User: The target is PqqD, a peptide chaperone in pyrroloquinoline quinone biosynthesis, from Alphaproteobacteria.

Its sequence, possibly a single domain, is: MRPERRRAFVTPASRPRLRRHVRLQFDPVRNAWALLSPERVFWPDEVSLDILRRCDGQATMGEMVSALAAEYDADEREVAADVTAFLQEWTDNLLVTL

The starting 67-residue minibinder is: NEEGERRMNWESFEELIEELERRFPGKTRDELEEVLYDVVYELMLTRGPENVDVEAVFDEAVARLEQ

Backbone model:
């Protein structure tokens, strides 16, 4: 069995934050918030932005799930699956650290 | 892109910071980083990330720092 190199897995105890130098910044040309890094840019949707704004290195994924479920009046298990998938994708793309 | 033009990435960003420190020894690294990020991100949003090369970023950063 070969260990997975450098992949970090999201857990309820993870405290995600934007990687150093990655920032959310308003893009006035597109009138939307951009997620910026030294080599690429994304324009996340509203739900993704809510998740990214909570990635401050202090809130756990579990706490984010509870807060988002309450905010959207949504089932926590479904929110947990969605948040986990979003965070895992951004972690895999080296935009978020856990 | 044309030969001699390098696209920005994590490595080239670090190289440019070191070069700016040499060119502007009276500025702190934090000051230089902020200028460089502002330039990189402004060019990414106005030109697209594929059209942001290292030389263009460096030249603009130097121009702002000399103002």
């Amino acid at each position: 069995m070969r260990p997975e190199r450098r992949r970090a897995f999201v857990t309820p105890a993870s405290r995600p934050r934007l990687r150093r130098h990655v920032r959310l910044q308003f893009d006035p040309v597109r009138n939307a918030w951009a997620l910026l890094s030294p080599e690429r840019v994304f324009w996340p949707d509203e739900v993704s932005l809510d998740i990214l704004r909570r990635c401050d290195g202090q809130a756990t994924m579990g706490e984010m799930v509870s807060a988002l479920a309450a905010e959207y009046d949504a089932d926590e298990r479904e929110v947990a699956a969605d948040v986990t998938a979003f965070l895992q994708e951004w972690t895999d793309n080296l935009l978020v650290t856990l | 892109n044309e030969e001699g033009e390098r696209r920005m990435n994590w490595e080239s960003f670090e190289e440019l910071i070191e070069e700016l420190e040499r060119r502007f020894p009276g500025k702190t690294r934090d000051e230089l980083e902020e200028v460089l990020y502002d330039v990189v991100y402004e060019l990414m949003l106005t030109r697209g990330p594929e059209n942001v090369d290292v030389e263009a970023v460096f030249d603009e950063a130097v121009a702002r720092l000399e103002q």

What is the site like?

Expert: It spans strands and loops, mixing charged target residues such as R20, R23 and E39 with nonpolar L36, P38 and V41. The binder meets it with W10 and F13 from helix 1 and Y37, Y41, M44 and L45 from helix 2, while its E33 and D38 form salt bridges. All structures and outcomes here are computed, with no experimental backing.

User: Taking that design as the baseline, do the binder swaps E34A, Y37W and M44S improve binding?

Expert: No, predicted binding declines sharply. In the baseline, E34 grazes target R23, Y37 rests against H21 and R23, and M44 covers P38 and E39. The variant cannot be placed reliably, so its contacts are unknown and no single swap can be blamed.

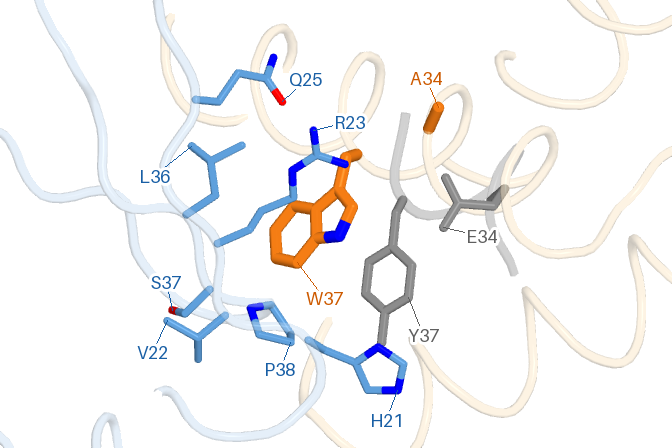
Y37W and E34A near target H21, R23 and L36, with old side chains gray, new ones orange and target residues blue. Dashes in these pictures mark polar contacts in a single prediction; the text follows the consensus of the predictions, so the two can differ.

User: Are N9H and Y41M a help, a hindrance, or neither?

Expert: A large hindrance, by prediction. The binder's loop residue N9 normally touches target E39, and its Y41 lies against R23 and L36. Methionine may replace that flat ring poorly, but there is no dependable pose to check.

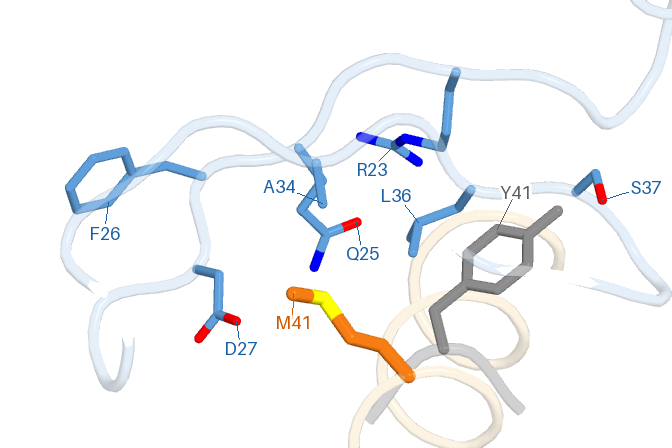
Y41M among target R23, Q25, D27 and L36.

User: How does Y37W with P49L rank against the baseline?

Expert: Far below it in predicted binding. The swaps alter the binder's contact with target H21 and R23 and its loop contact with V41, and no clear docking emerges. Both variants containing W37 fare badly, possibly from its bulk, though neither isolates it.

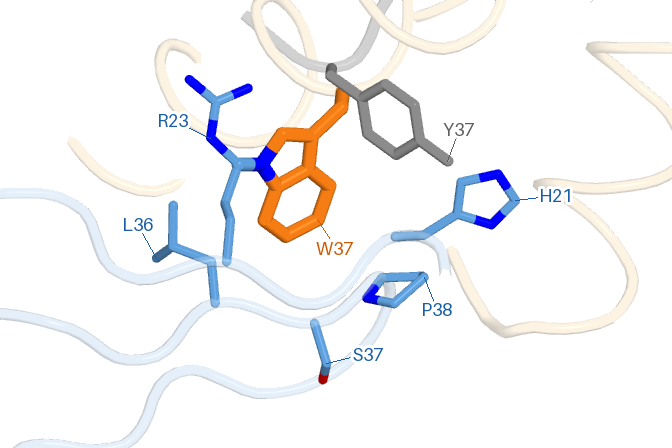
Y37W beside target H21, R23 and P38.

User: After M8L, W10F and E14R, does the binder bind more or less avidly?

Expert: Less avidly, the prediction suggests. Binder W10 spreads across target R19, V22, S37, P38 and E39, whereas M8 and E14 only brush the site. Arginine at 14 could repel target R20, but the variant's placement is too uncertain to tell.

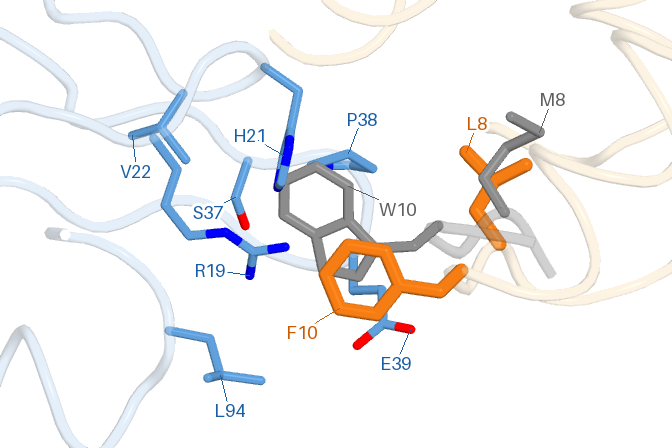
W10F and M8L near target R19, V22, P38 and E39.

User: Is the step to N9M, E34Q and P49L a downgrade?

Expert: Yes, a large predicted downgrade, so the starting design stays the baseline. The original residues meet target E39, R23 (faintly) and V41, respectively. Losing a charge or changing two loops could matter, but without a reliable pose the cause stays open.

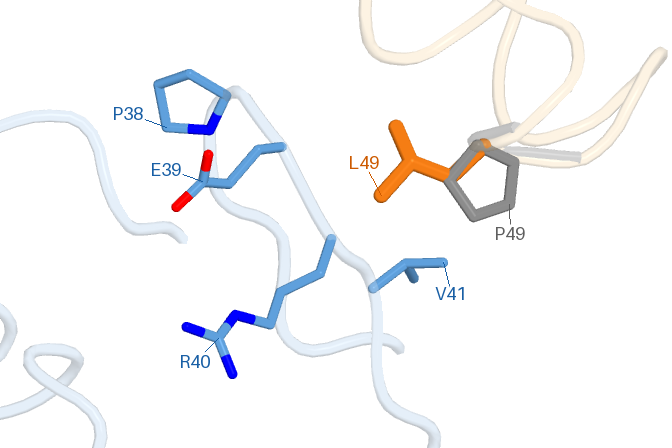
P49L, laid onto the earlier design's pose, near target E39, R40 and V41.

User: Do E2P and Y37L improve binding?

Expert: Yes, predicted binding improves greatly, and both swaps enter the baseline. Binder position 2 has no steady contact before or after. L37 keeps the contact with target H21 and gives up R23. Elsewhere, binder D30 gains a salt bridge to target R20, E33 a hydrogen bond to H21, and Y41 one to the L36 backbone. The smaller leucine may let helix 2 settle better, though this step does not separate the swaps.

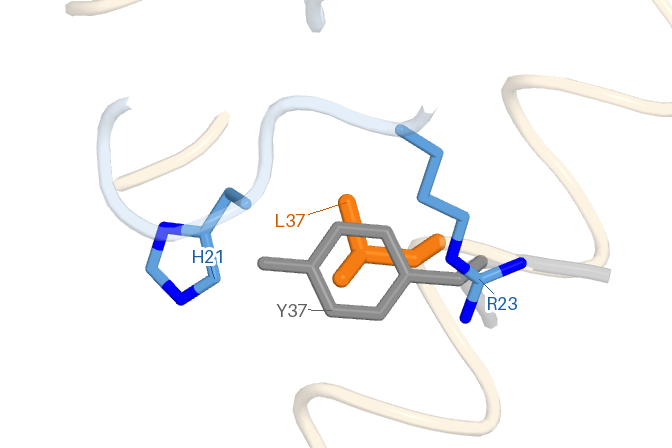
Y37L beside target H21 and R23.

User: What is the verdict on Y41H with L45S?

Expert: A major predicted hindrance. Binder Y41 fits against target R23 and L36 through P38, while L45 contacts D27, L36 and W43. Smaller, more polar side chains probably cover this partly hydrophobic surface poorly, although no trustworthy complex is available to show it.

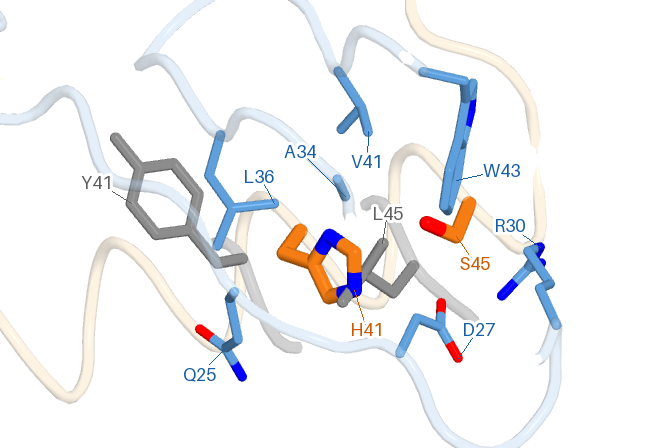
Y41H and L45S near target D27, L36, V41 and W43.

User: Where does F13M with Y41L rank?

Expert: Below the baseline, as modelled. Binder M13 retains the contacts with target H21 and P38. L41 touches target L36 and V41 but lacks tyrosine's backbone hydrogen bonds and its reach to R23, S37 and P38. Binder D30, E33 and D38 lose their salt bridges, and new links from E14 to target R20 and H21 apparently do not compensate.

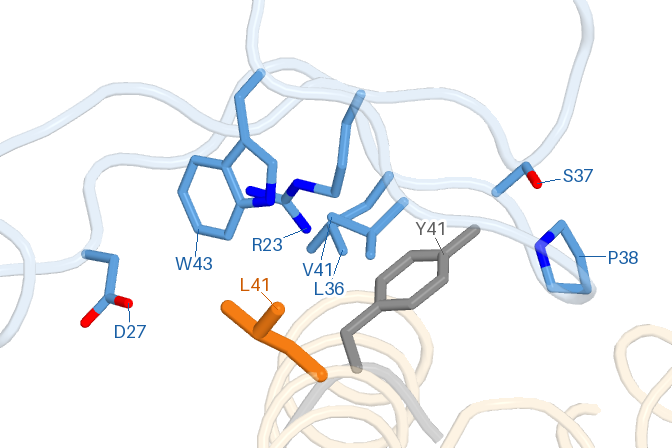
Y41L among target R23, L36, P38 and V41.

User: Do E33W and Y41R make binding more or less avid?

Expert: Much less avid, by prediction, with no settled pose. Binder E33 can no longer form its salt bridge to target R20, and position 41 brings a positive charge to a spot beside R23. Both changes plausibly suit this arginine-rich site badly.

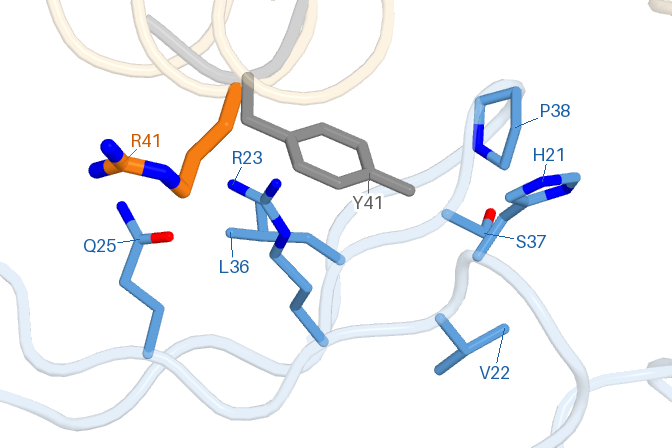
Y41R, laid onto the earlier design's pose, near target H21, R23 and L36.

User: Should N9L with E34Y count as a downgrade?

Expert: Yes, a steep one in predicted binding. In this baseline, binder N9 touches target E39 and E34 forms a salt bridge with R23. Tyrosine cannot supply that charge, which may contribute, but the new contacts are unresolved.

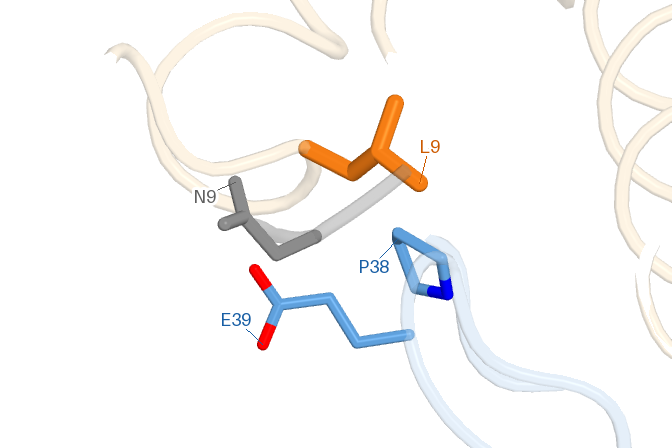
N9L beside target P38 and E39.

User: Does binding improve with F13N and E33D?

Expert: No, it is predicted to fall sharply. Binder F13 lies against target H21 and P38, and E33 reaches R20 and H21. Asparagine gives up the nonpolar ring, and aspartate keeps the charge with less reach. Either could hurt, and the variant has no convincing placement.

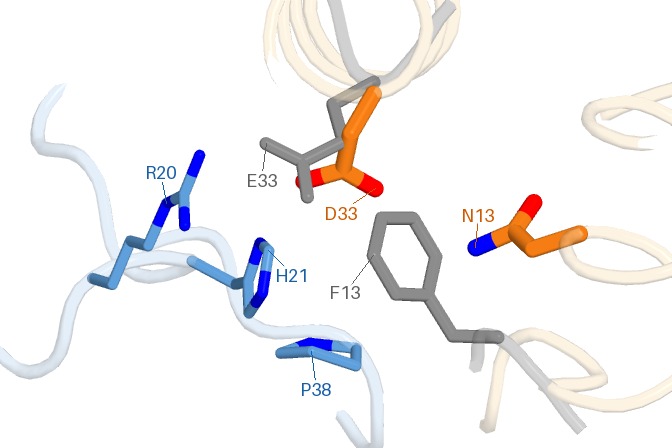
E33D and F13N near target R20, H21 and P38.

User: Do Y41F and M44F help or hinder?

Expert: They help predicted binding, and both join the baseline. Binder F41 loses tyrosine's hydrogen bonds but stays against target R23, L36 and S37, so the hydroxyl appears dispensable here. F44 covers target P38 and E39 as methionine does, while binder L45 loses touch with W43. Aromatic rings often sit well on proline, a possible reason for the gain, but neither swap is tested alone.

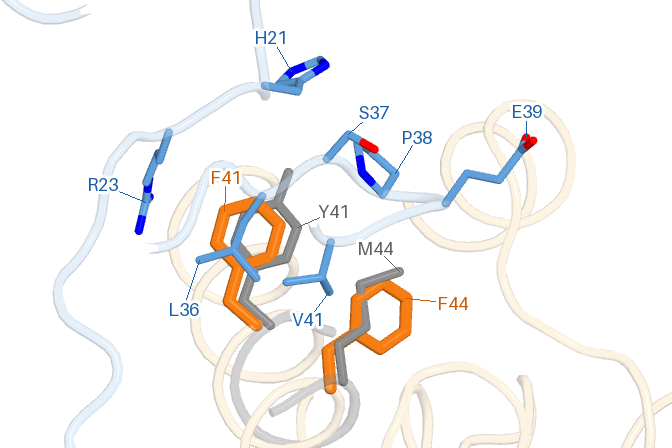
Y41F and M44F near target R23, L36, P38 and E39.

User: How does M8N with F13M rank?

Expert: Far below the baseline in the prediction. Binder N8 gains a hydrogen bond to the target's P38 backbone, but M13 loses H21 and only skims P38. Binder W10 also loses target R19, V22 and its backbone hydrogen bond to E39. The added polar contact seems a poor trade for loosening helix 1.

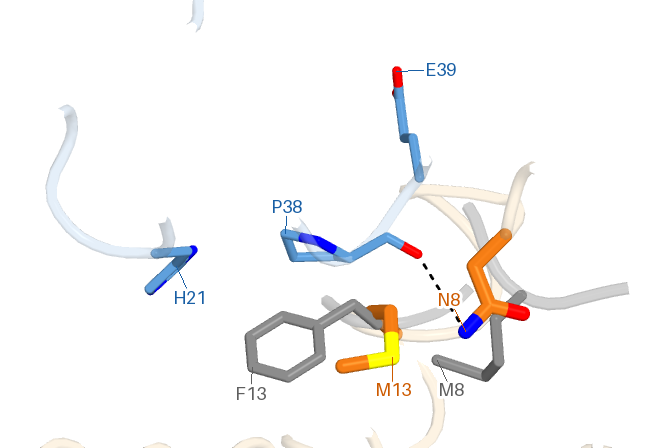
M8N and F13M near target H21, P38 and E39.

User: After W10F and D53T, is binding more or less avid?

Expert: Apparently neither; predicted binding looks unchanged, and the baseline stays. Binder F10 keeps most of tryptophan's contacts, though not target H21 or the hydrogen bond to E39. Position 53 makes no lasting contact either way, and binder E34 gains a salt bridge to R23. The smaller ring seems sufficient.

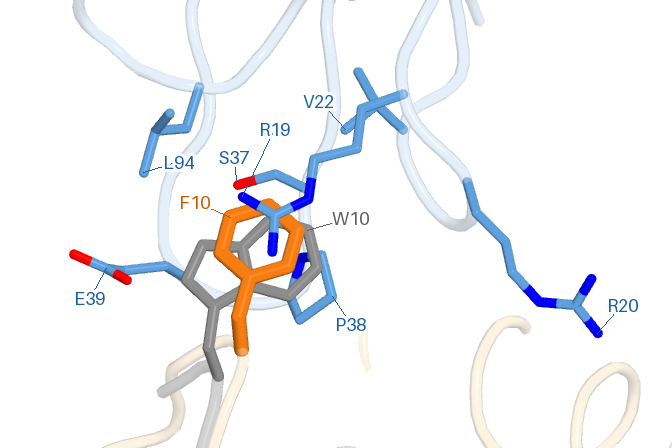
W10F among target R19, V22, P38 and E39.

User: Is the step to L37Y, F41Y and F44M a downgrade?

Expert: Yes, a large computed downgrade. Binder Y37 touches target R23 but not H21, Y41 hydrogen bonds to the H21 backbone, and M44 adds V41. Binder W10 loses target H21 and its hydrogen bond to E39. This variant is the starting design plus E2P, so that proline alone does not explain the accumulated gains.

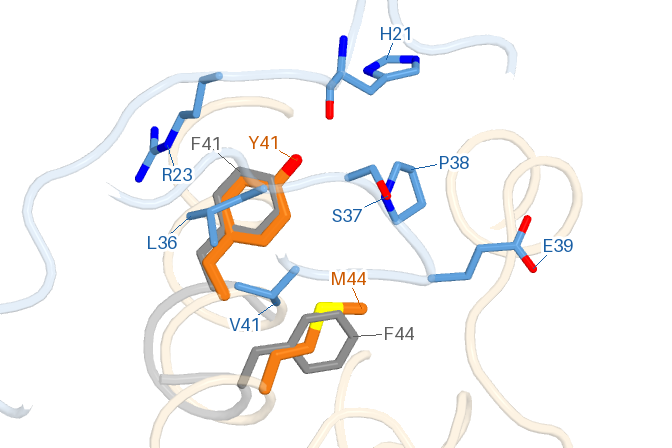
F41Y and F44M near target H21, L36, P38 and V41.

User: Do N9I and D38E improve binding?

Expert: No, predicted binding drops steeply, leaving no reliable pose. In the baseline, N9 meets target E39 and D38 pairs with R23. Glutamate preserves the charge, so its extra length or the loop swap may be responsible.

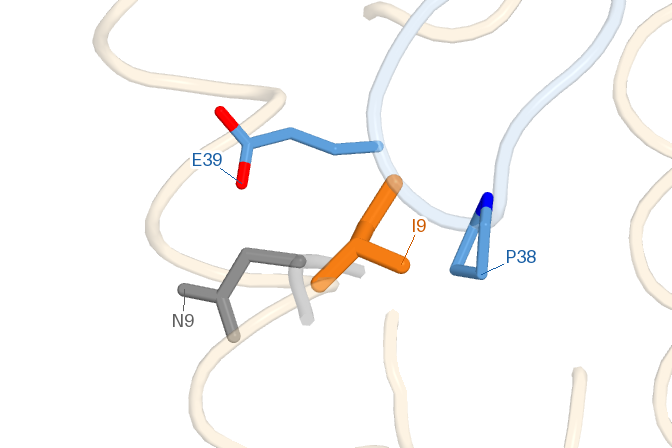
N9I, laid onto the earlier design's pose, beside target P38 and E39.

User: Are W10F, L37H and T46A a help, a hindrance, or neither?

Expert: A help, by prediction, and all are carried forward. Binder F10 holds target R19, V22, P38 and E39, H37 keeps leucine's contacts with H21 and R23, and position 46 has no steady contact before or after. Binder E14 gains a salt bridge to target R20 and a hydrogen bond to H21, which E33 no longer rests against. Target R23 pairs with binder E34 in place of D38 and loses touch with F41. This rearranged polar network may explain the gain, which cannot be assigned to one swap.

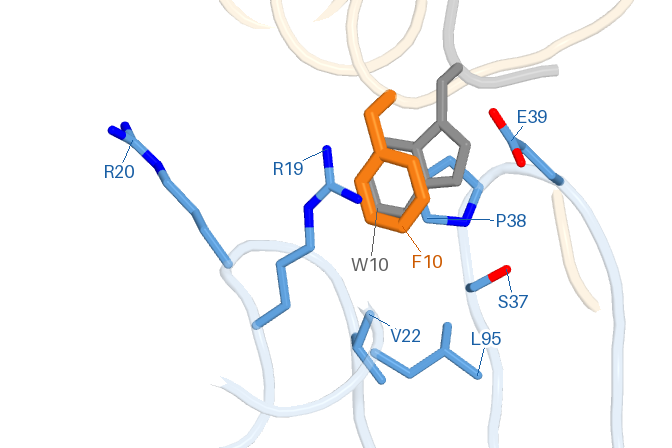
W10F near target R19, R20, V22 and P38.

User: Which design is best overall?

Expert: This one, carrying E2P, W10F, Y37H, Y41F, M44F and T46A. It is predicted to bind far better than the start, with a confidently modelled interface.

Its sequence is: NPEGERRMNFESFEELIEELERRFPGKTRDELEEVLHDVVFELFLARGPENVDVEAVFDEAVARLEQ

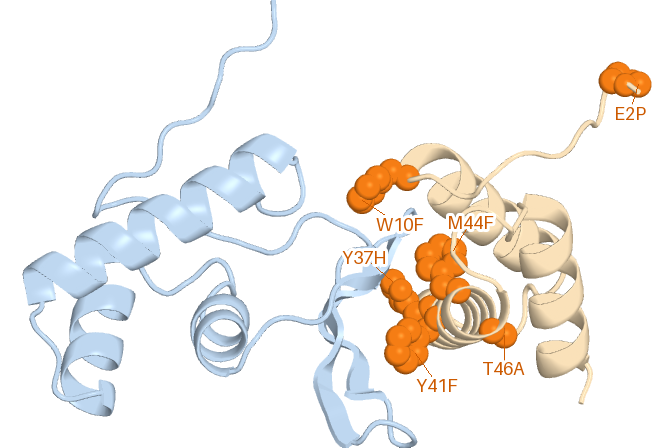
The final complex, with the target pale blue, the binder pale orange and side chains that differ from the start as orange spheres.

User: What does this target want from a binder?

Expert: The predictions favor aromatic rings around target P38 and the neighboring strands. Binder F10, F13 and F44 all meet that proline, and position 10 accepts tryptophan or phenylalanine. Binder F41 lies across target Q25, D27, A34, L36, V41 and W43, with L45 also touching W43. At binder position 37, beside target H21 and R23, the better designs carry leucine or histidine in place of tyrosine or tryptophan.

They also favor acidic side chains around this core: binder E14 pairs with target R20, E34 pairs with R23, and D38 hydrogen bonds to Q25. Extra positive charge looks risky, and binder R29 already sits close to target R20.

The predictions disfavor variants that replace binder N9, F13, L45 or P49, remove the charge at 33 or 34, or put methionine, histidine, leucine or arginine at 41. Those swaps all come with others, so each is a reason for caution whose separate effect is unknown.